# Editing a minibinder against 6-phosphogluconate phosphatase

The target is a bacterial 6-phosphogluconate phosphatase.

Target sequence: MPPASLIIFDCDGVLIDSEILVCRLTSEELTRVGYPIGVDDVISRFAGRAEPSMIAEIERDWGRPVPPSYYKQIRWRIARSYPTELRAIPEVAETLAQVESPICVASSSYPEKLLAGLRITGLLNLFGDNVVSATRVAHGKPAPDVFIYAAGWMRTPVDECIVVEDSVPGVRAACAAGMRVLGFVGGRHCRPGHGAALLAAGAESVLERMGDLRSVVPEVFGERCFTPERGASIGNPSAVS

Starting binder: MISEQELYKFLEKIVEKMTPEEKFDMLESSGFFEDDDDDYKDDGSDAQREISTAFTVVLLENLPKED

Every structure and binding outcome here comes from prediction rather than measurement.

## D42N and T56E

Problem: Do D42N and T56E reduce the binder's predicted hold on the target?

Solution: Yes, sharply, so the starting design remains the reference, our best so far. There, the binder's Asp42 forms a salt bridge with target Arg136, while Thr56 grazes target Glu112 and Ala116. The variant cannot be placed reliably. Removing a paired charge or adding an acid beside Glu112 could each be responsible.

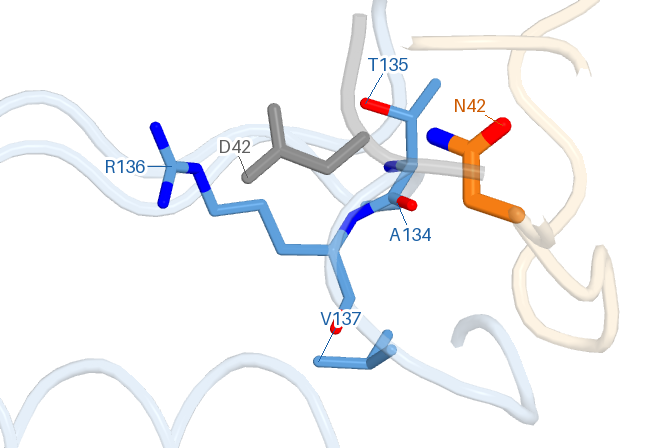
D42N overlaid on the earlier pose near target Arg136, with the old side chain gray, the new one orange and target residues blue. Throughout, dashed lines are the polar contacts of just the one model drawn; the text counts only contacts that most of the models share.

## E28M

Problem: Would E28M likely compromise the binder's hold?

Solution: Unlikely; the predicted hold tightens, and this becomes the reference. In the binder's second helix, Glu28 only brushes target Arg75, whereas Met28 rests against it. Methionine may suit the hydrocarbon stretch of arginine's side chain. Elsewhere, binder Phe33 gains target Ile78, and binder Leu60 leaves target Tyr82.

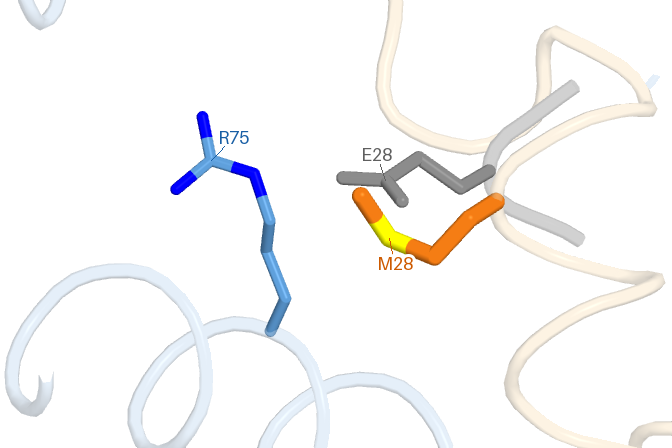
E28M beside target Arg75.

## G44L and E66V

Problem: Would ordering G44L with E66V give me a better binder?

Solution: Yes, a better one by prediction, and both edits carry forward. In the binder's central loop, Leu44 lightly touches target Glu112 where glycine had no steady contact. In the tail, Val66 leans on target Arg80 as glutamate did. The benefit may be indirect: binder Arg49 trades an unfavorable approach to target Arg136 for a salt bridge with Glu112.

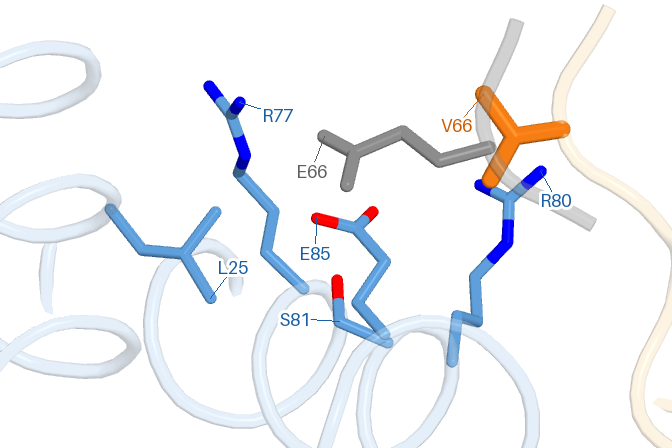
E66V with target Arg77, Arg80, Ser81 and Glu85.

## R49E and V57I

Problem: After R49E and V57I, how well does this binder bind?

Solution: Less well, according to the prediction, so the reference stands. Both sit in the binder's third helix. Glu49 keeps arginine's contact with target Pro111 but loses the salt bridge to target Glu112. Ile57 meets target Ala116 and Arg119 just as valine did, while binder Tyr8 loses its hydrogen bond to Arg119. The charge reversal is the likelier cause, though it is not tested alone.

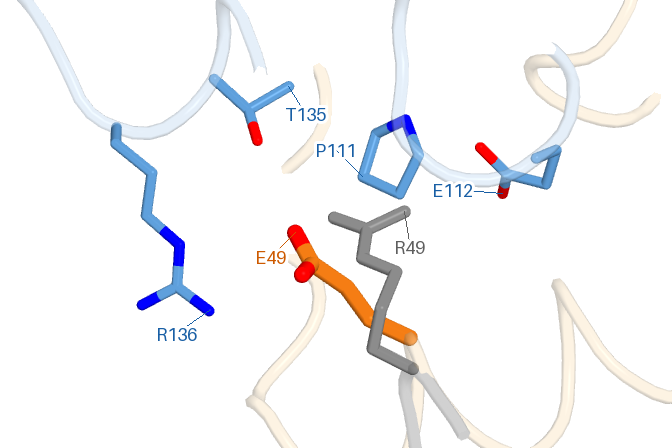
R49E among target Pro111, Glu112, Thr135 and Arg136.

## D36F and P64S

Problem: If I may ask, do D36F and P64S loosen the hold?

Solution: No, the computed hold is about the same, and neither is kept. In the binder's loop, Asp36 touches target Ser108; Phe36 makes a backbone hydrogen bond there and reaches target Ala134, Ala138, His139 and Gly140. Binder Pro64 contacts target Trp76 and Arg80, whereas Ser64 settles on target Pro83. Binder Leu63 and Val66 lose some packing, so gains and losses may cancel.

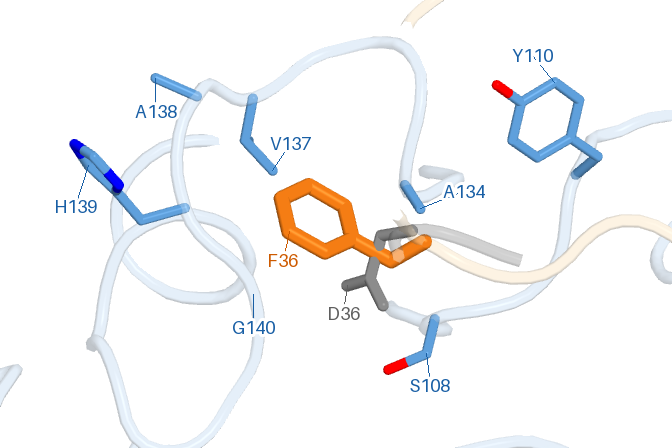
D36F near target Ser108, Ala134, Ala138, His139 and Gly140.

## D67P

Problem: Is D67P likely to compromise the hold?

Solution: Unlikely; the predicted hold stays about level, and the reference is unchanged. The binder's last residue has no steady target contact as either aspartate or proline. Its neighbor Val66 slips off target Arg80 at no evident cost.

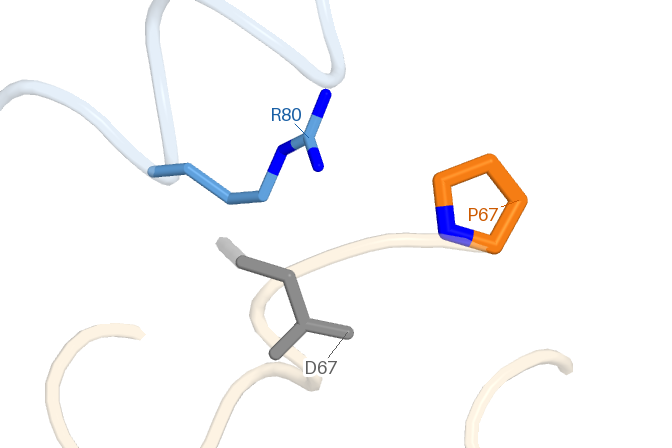
D67P near target Arg80, with the old binder overlaid on the new pose.

## S30T, I51V and P64S

Problem: Would ordering S30T, I51V and P64S get me a better binder?

Solution: Yes, the prediction improves, making this the reference. Binder Thr30, in the loop, skims target Glu112, which serine did not, and position 51 in the third helix stays out of contact. Ser64 again moves from proline's partners to target Pro83. Binder Leu63 and Val66 now meet target Arg80 through backbone hydrogen bonds instead of packing. P64S also appeared in a neutral variant, so it cannot simply take the credit.

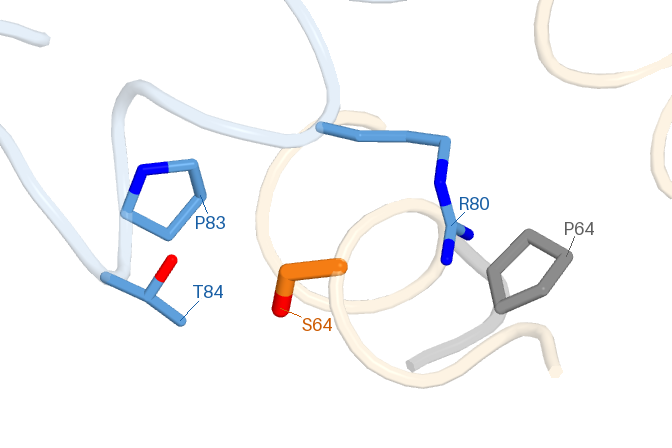
P64S near target Arg80, Pro83 and Thr84, with the old binder overlaid on the new pose.

## F32Q and K41D

Problem: How well does the binder bind after F32Q and K41D?

Solution: Far less well in the model, and both loop edits are dropped. Binder Phe32 lies against target Tyr82, Glu112 and Lys113, but Gln32 retains only Glu112. Binder Asp41 loses lysine's faint contacts with target Tyr110, Val137 and Ala138. The pose shifts, and binder Phe33 moves onto Tyr82 and Lys113, suggesting that this patch favors an aromatic ring.

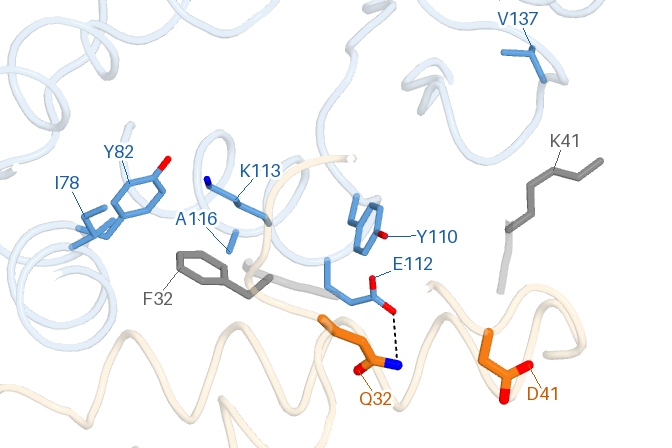
F32Q and K41D with target Tyr82, Tyr110, Glu112, Lys113 and Val137.

## Y40F

Problem: Does Y40F reduce how well the binder holds on?

Solution: No, the predicted hold is essentially unaffected, so Tyr40 stays. This binder loop residue only grazes target Tyr110, whereas Phe40 sits against it and adds a backbone hydrogen bond. The hydroxyl seems dispensable, but closer contact brings no clear gain.

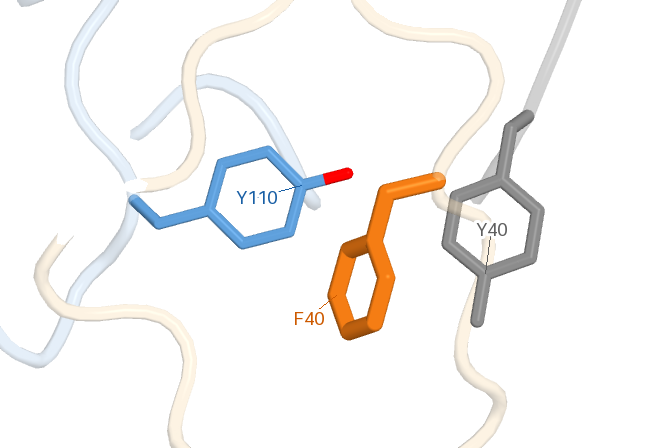
Y40F beside target Tyr110, with the old binder overlaid on the new pose.

## F24W, F33E and S64G

Problem: Would F24W, F33E and S64G likely compromise the hold?

Solution: Yes, the modelled hold weakens greatly, and none is kept. In the binder's second helix, Trp24 covers target Lys72, Arg75 and Trp76 as phenylalanine did. Binder Glu33 keeps target Arg75 but loses target Ile78, and binder Gly64 only skims target Pro83 and Thr84. Replacing a ring with a charge beside nonpolar Ile78 is plausibly costly, though tryptophan's bulk or glycine's flexibility could contribute.

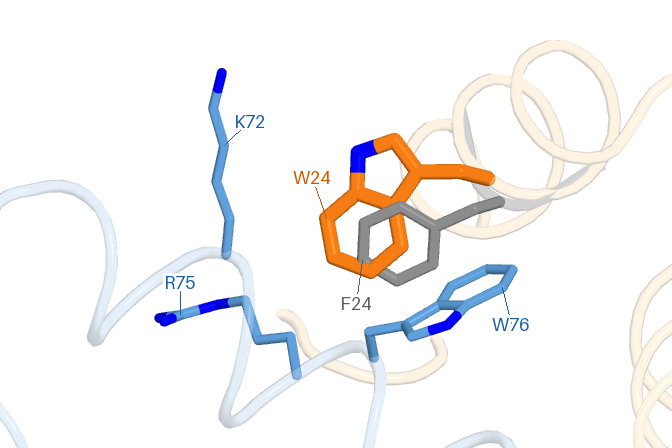
F24W against target Lys72, Arg75 and Trp76.

## F33Y

Problem: Would I get a better binder by ordering F33Y?

Solution: No, a predicted equivalent, so Phe33 stays. Binder Tyr33 still rests on target Arg75 and adds a hydrogen bond to its backbone. It gives up target Ile78, which binder Phe32 picks up. Either ring seems to serve here.

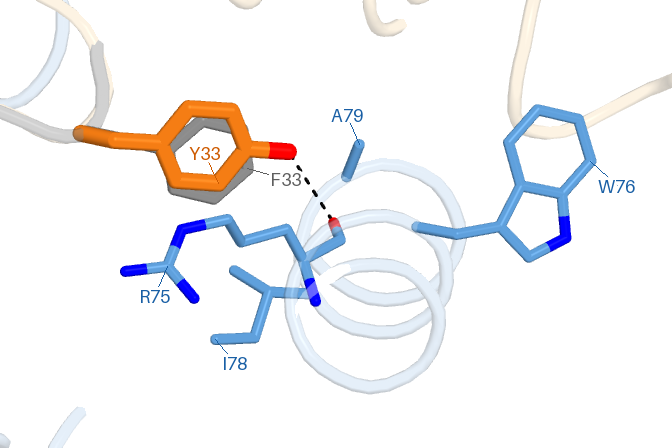
F33Y with target Arg75, Trp76, Ile78 and Ala79.

## Y40F, R49E and S52H

Problem: After Y40F, R49E and S52H, how well does this binder bind?

Solution: Much less well, by prediction, and the reference stands. Binder Phe40 again lies against target Tyr110. Binder Glu49 abandons arginine's partners, target Pro111 and Glu112, for a salt bridge with target Arg136. One helical turn along, His52 preserves serine's hydrogen bond to Glu112. Y40F was neutral alone, which points to the lost arginine, the bulkier histidine or both.

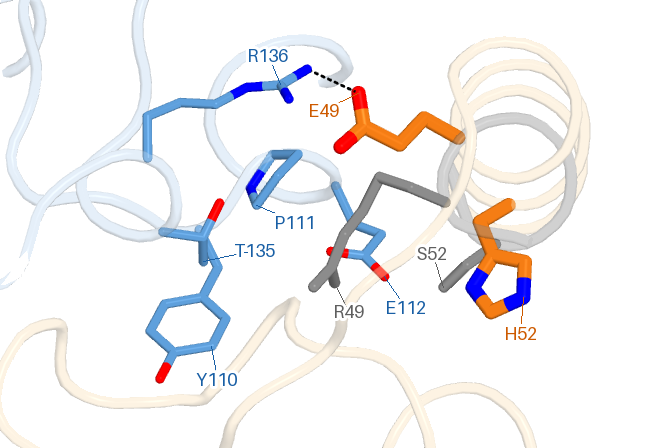
R49E and S52H near target Pro111, Glu112 and Arg136.

## M28E and D46M

Problem: May I ask whether M28E and D46M reduce the hold?

Solution: Yes, the predicted hold is reduced, and both are discarded. Binder Glu28 goes back to merely brushing target Arg75, undoing an edit that helped alone. In the binder's third helix, Asp46 has a salt bridge with target Arg136, which Met46 exchanges for contact with target Asp129. Methionine cannot pair with either charge, so both edits may hurt.

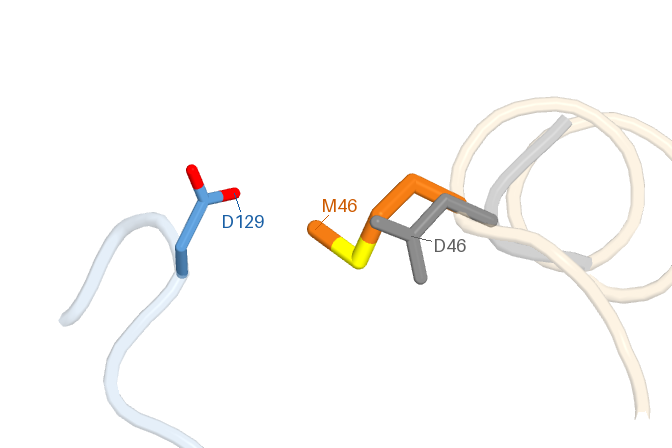
D46M near target Asp129, with the old binder overlaid on the new pose.

## E34A and T53V

Problem: Are E34A and T53V likely to compromise the hold?

Solution: Unlikely; the computed hold tightens, and this becomes the reference. Binder Ala34 keeps glutamate's contact with target Tyr110, while neighboring Asp35 gains a hydrogen bond to target Ser109 and a salt bridge with target Lys113. In the binder's third helix, Val53 meets target Pro111, Glu112 and Leu115 as threonine did. Swapping a hydroxyl for a methyl may suit that largely nonpolar spot, but the edits' contributions cannot be separated.

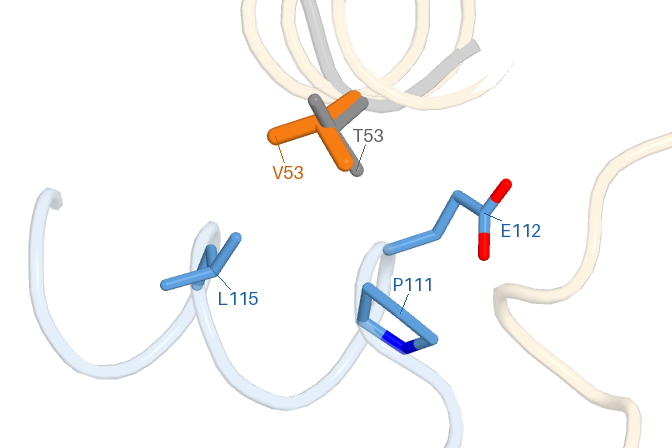
T53V against target Pro111, Glu112 and Leu115.

## N62L

Problem: Would ordering N62L give me a better binder than I have now?

Solution: No, the prediction is about equal, so Asn62 stays. Neither side chain at this spot in the binder's third helix steadily touches the target, so the extra hydrophobicity presumably has nothing to work on.

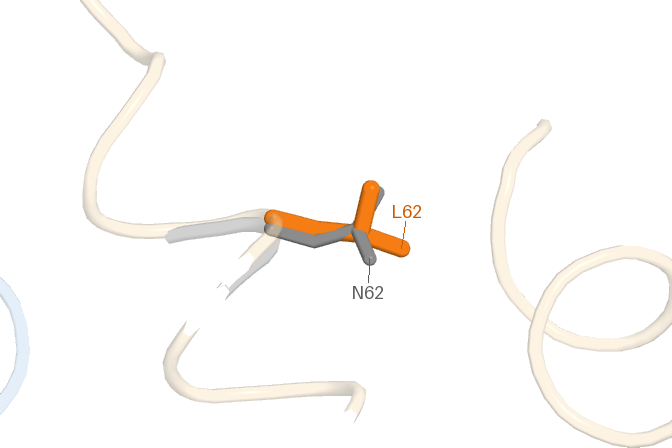
N62L, with no target residue close enough to draw.

## V53W

Problem: After V53W, how well does this binder bind?

Solution: Less well in the prediction, so Val53 stays. Binder Trp53 keeps target Glu112 and Leu115 and reaches target Leu124, but loses target Pro111. The large ring probably fits poorly where compact threonine and valine both sit.

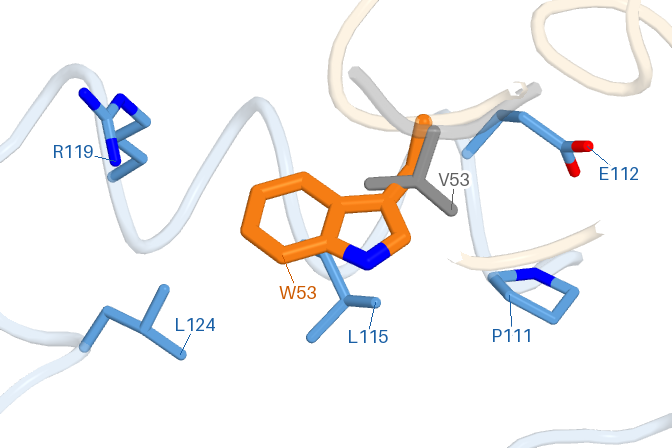
V53W with target Pro111, Glu112, Leu115, Arg119 and Leu124.

## R49Y, S52D and S64H

Problem: Do R49Y, S52D and S64H reduce the binder's hold?

Solution: Yes, the predicted hold falls steeply, and none is kept. Binder Tyr49 touches target Pro111 but cannot replace arginine's salt bridge with target Glu112. Binder Asp52 swaps serine's hydrogen bond for a negative charge close to that same glutamate. Binder His64 leaves target Pro83 and just grazes target Arg80. Lost attraction and added repulsion at Glu112 are the likeliest explanation.

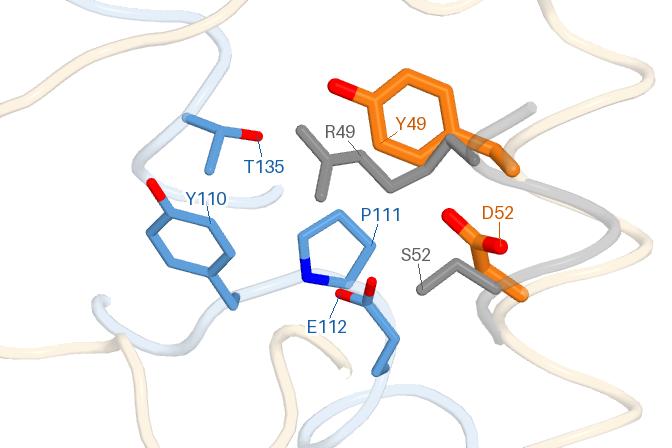
R49Y and S52D near target Tyr110, Pro111, Glu112 and Thr135.

## What this target wants from a binder

The best design carries E28M, S30T, E34A, G44L, I51V, T53V, P64S and E66V. It is predicted to bind far better than the start, with a confidently modelled interface.

Final binder: MISEQELYKFLEKIVEKMTPEEKFDMLMSTGFFADDDDDYKDDLSDAQREVSVAFTVVLLENLSKVD

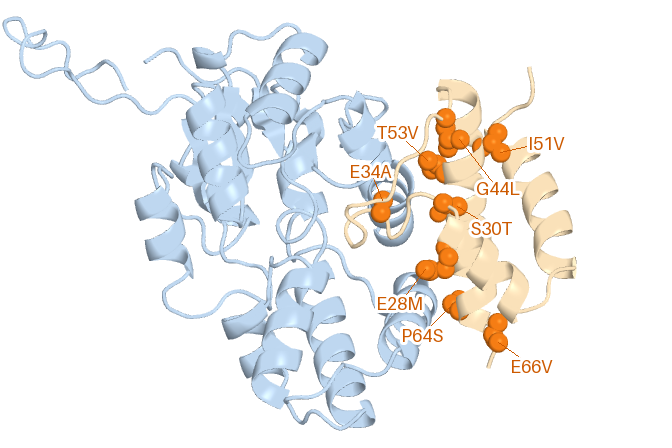
The final complex, with the target pale blue, the binder pale orange and side chains that differ from the start as orange spheres.

The predictions favor positive and hydrogen-bonding partners for target Glu112, supplied by binder Arg49 and Ser52. Every variant replacing Arg49 fares worse, although each includes other edits. Binder acids find partners elsewhere: Asp35 with target Lys113, Asp46 with target Arg136, and the unedited Glu4 with target Arg119.

They also favor nonpolar side chains of suitable size. Binder Met28 suits target Arg75, Phe32 covers target Tyr82 and Lys113, and position 33 accepts phenylalanine or tyrosine. Compact Val53 fits against target Pro111 and Leu115. Binder Phe24, Val57, Leu60 and Leu63 extend the contact along the target's helices, though none is tested alone.

The predictions argue against new acids facing Glu112, polar replacements for the rings at binder positions 32 and 33, and tryptophan at 53. Single edits away from the interface, at binder positions 62 and 67, make little predicted difference.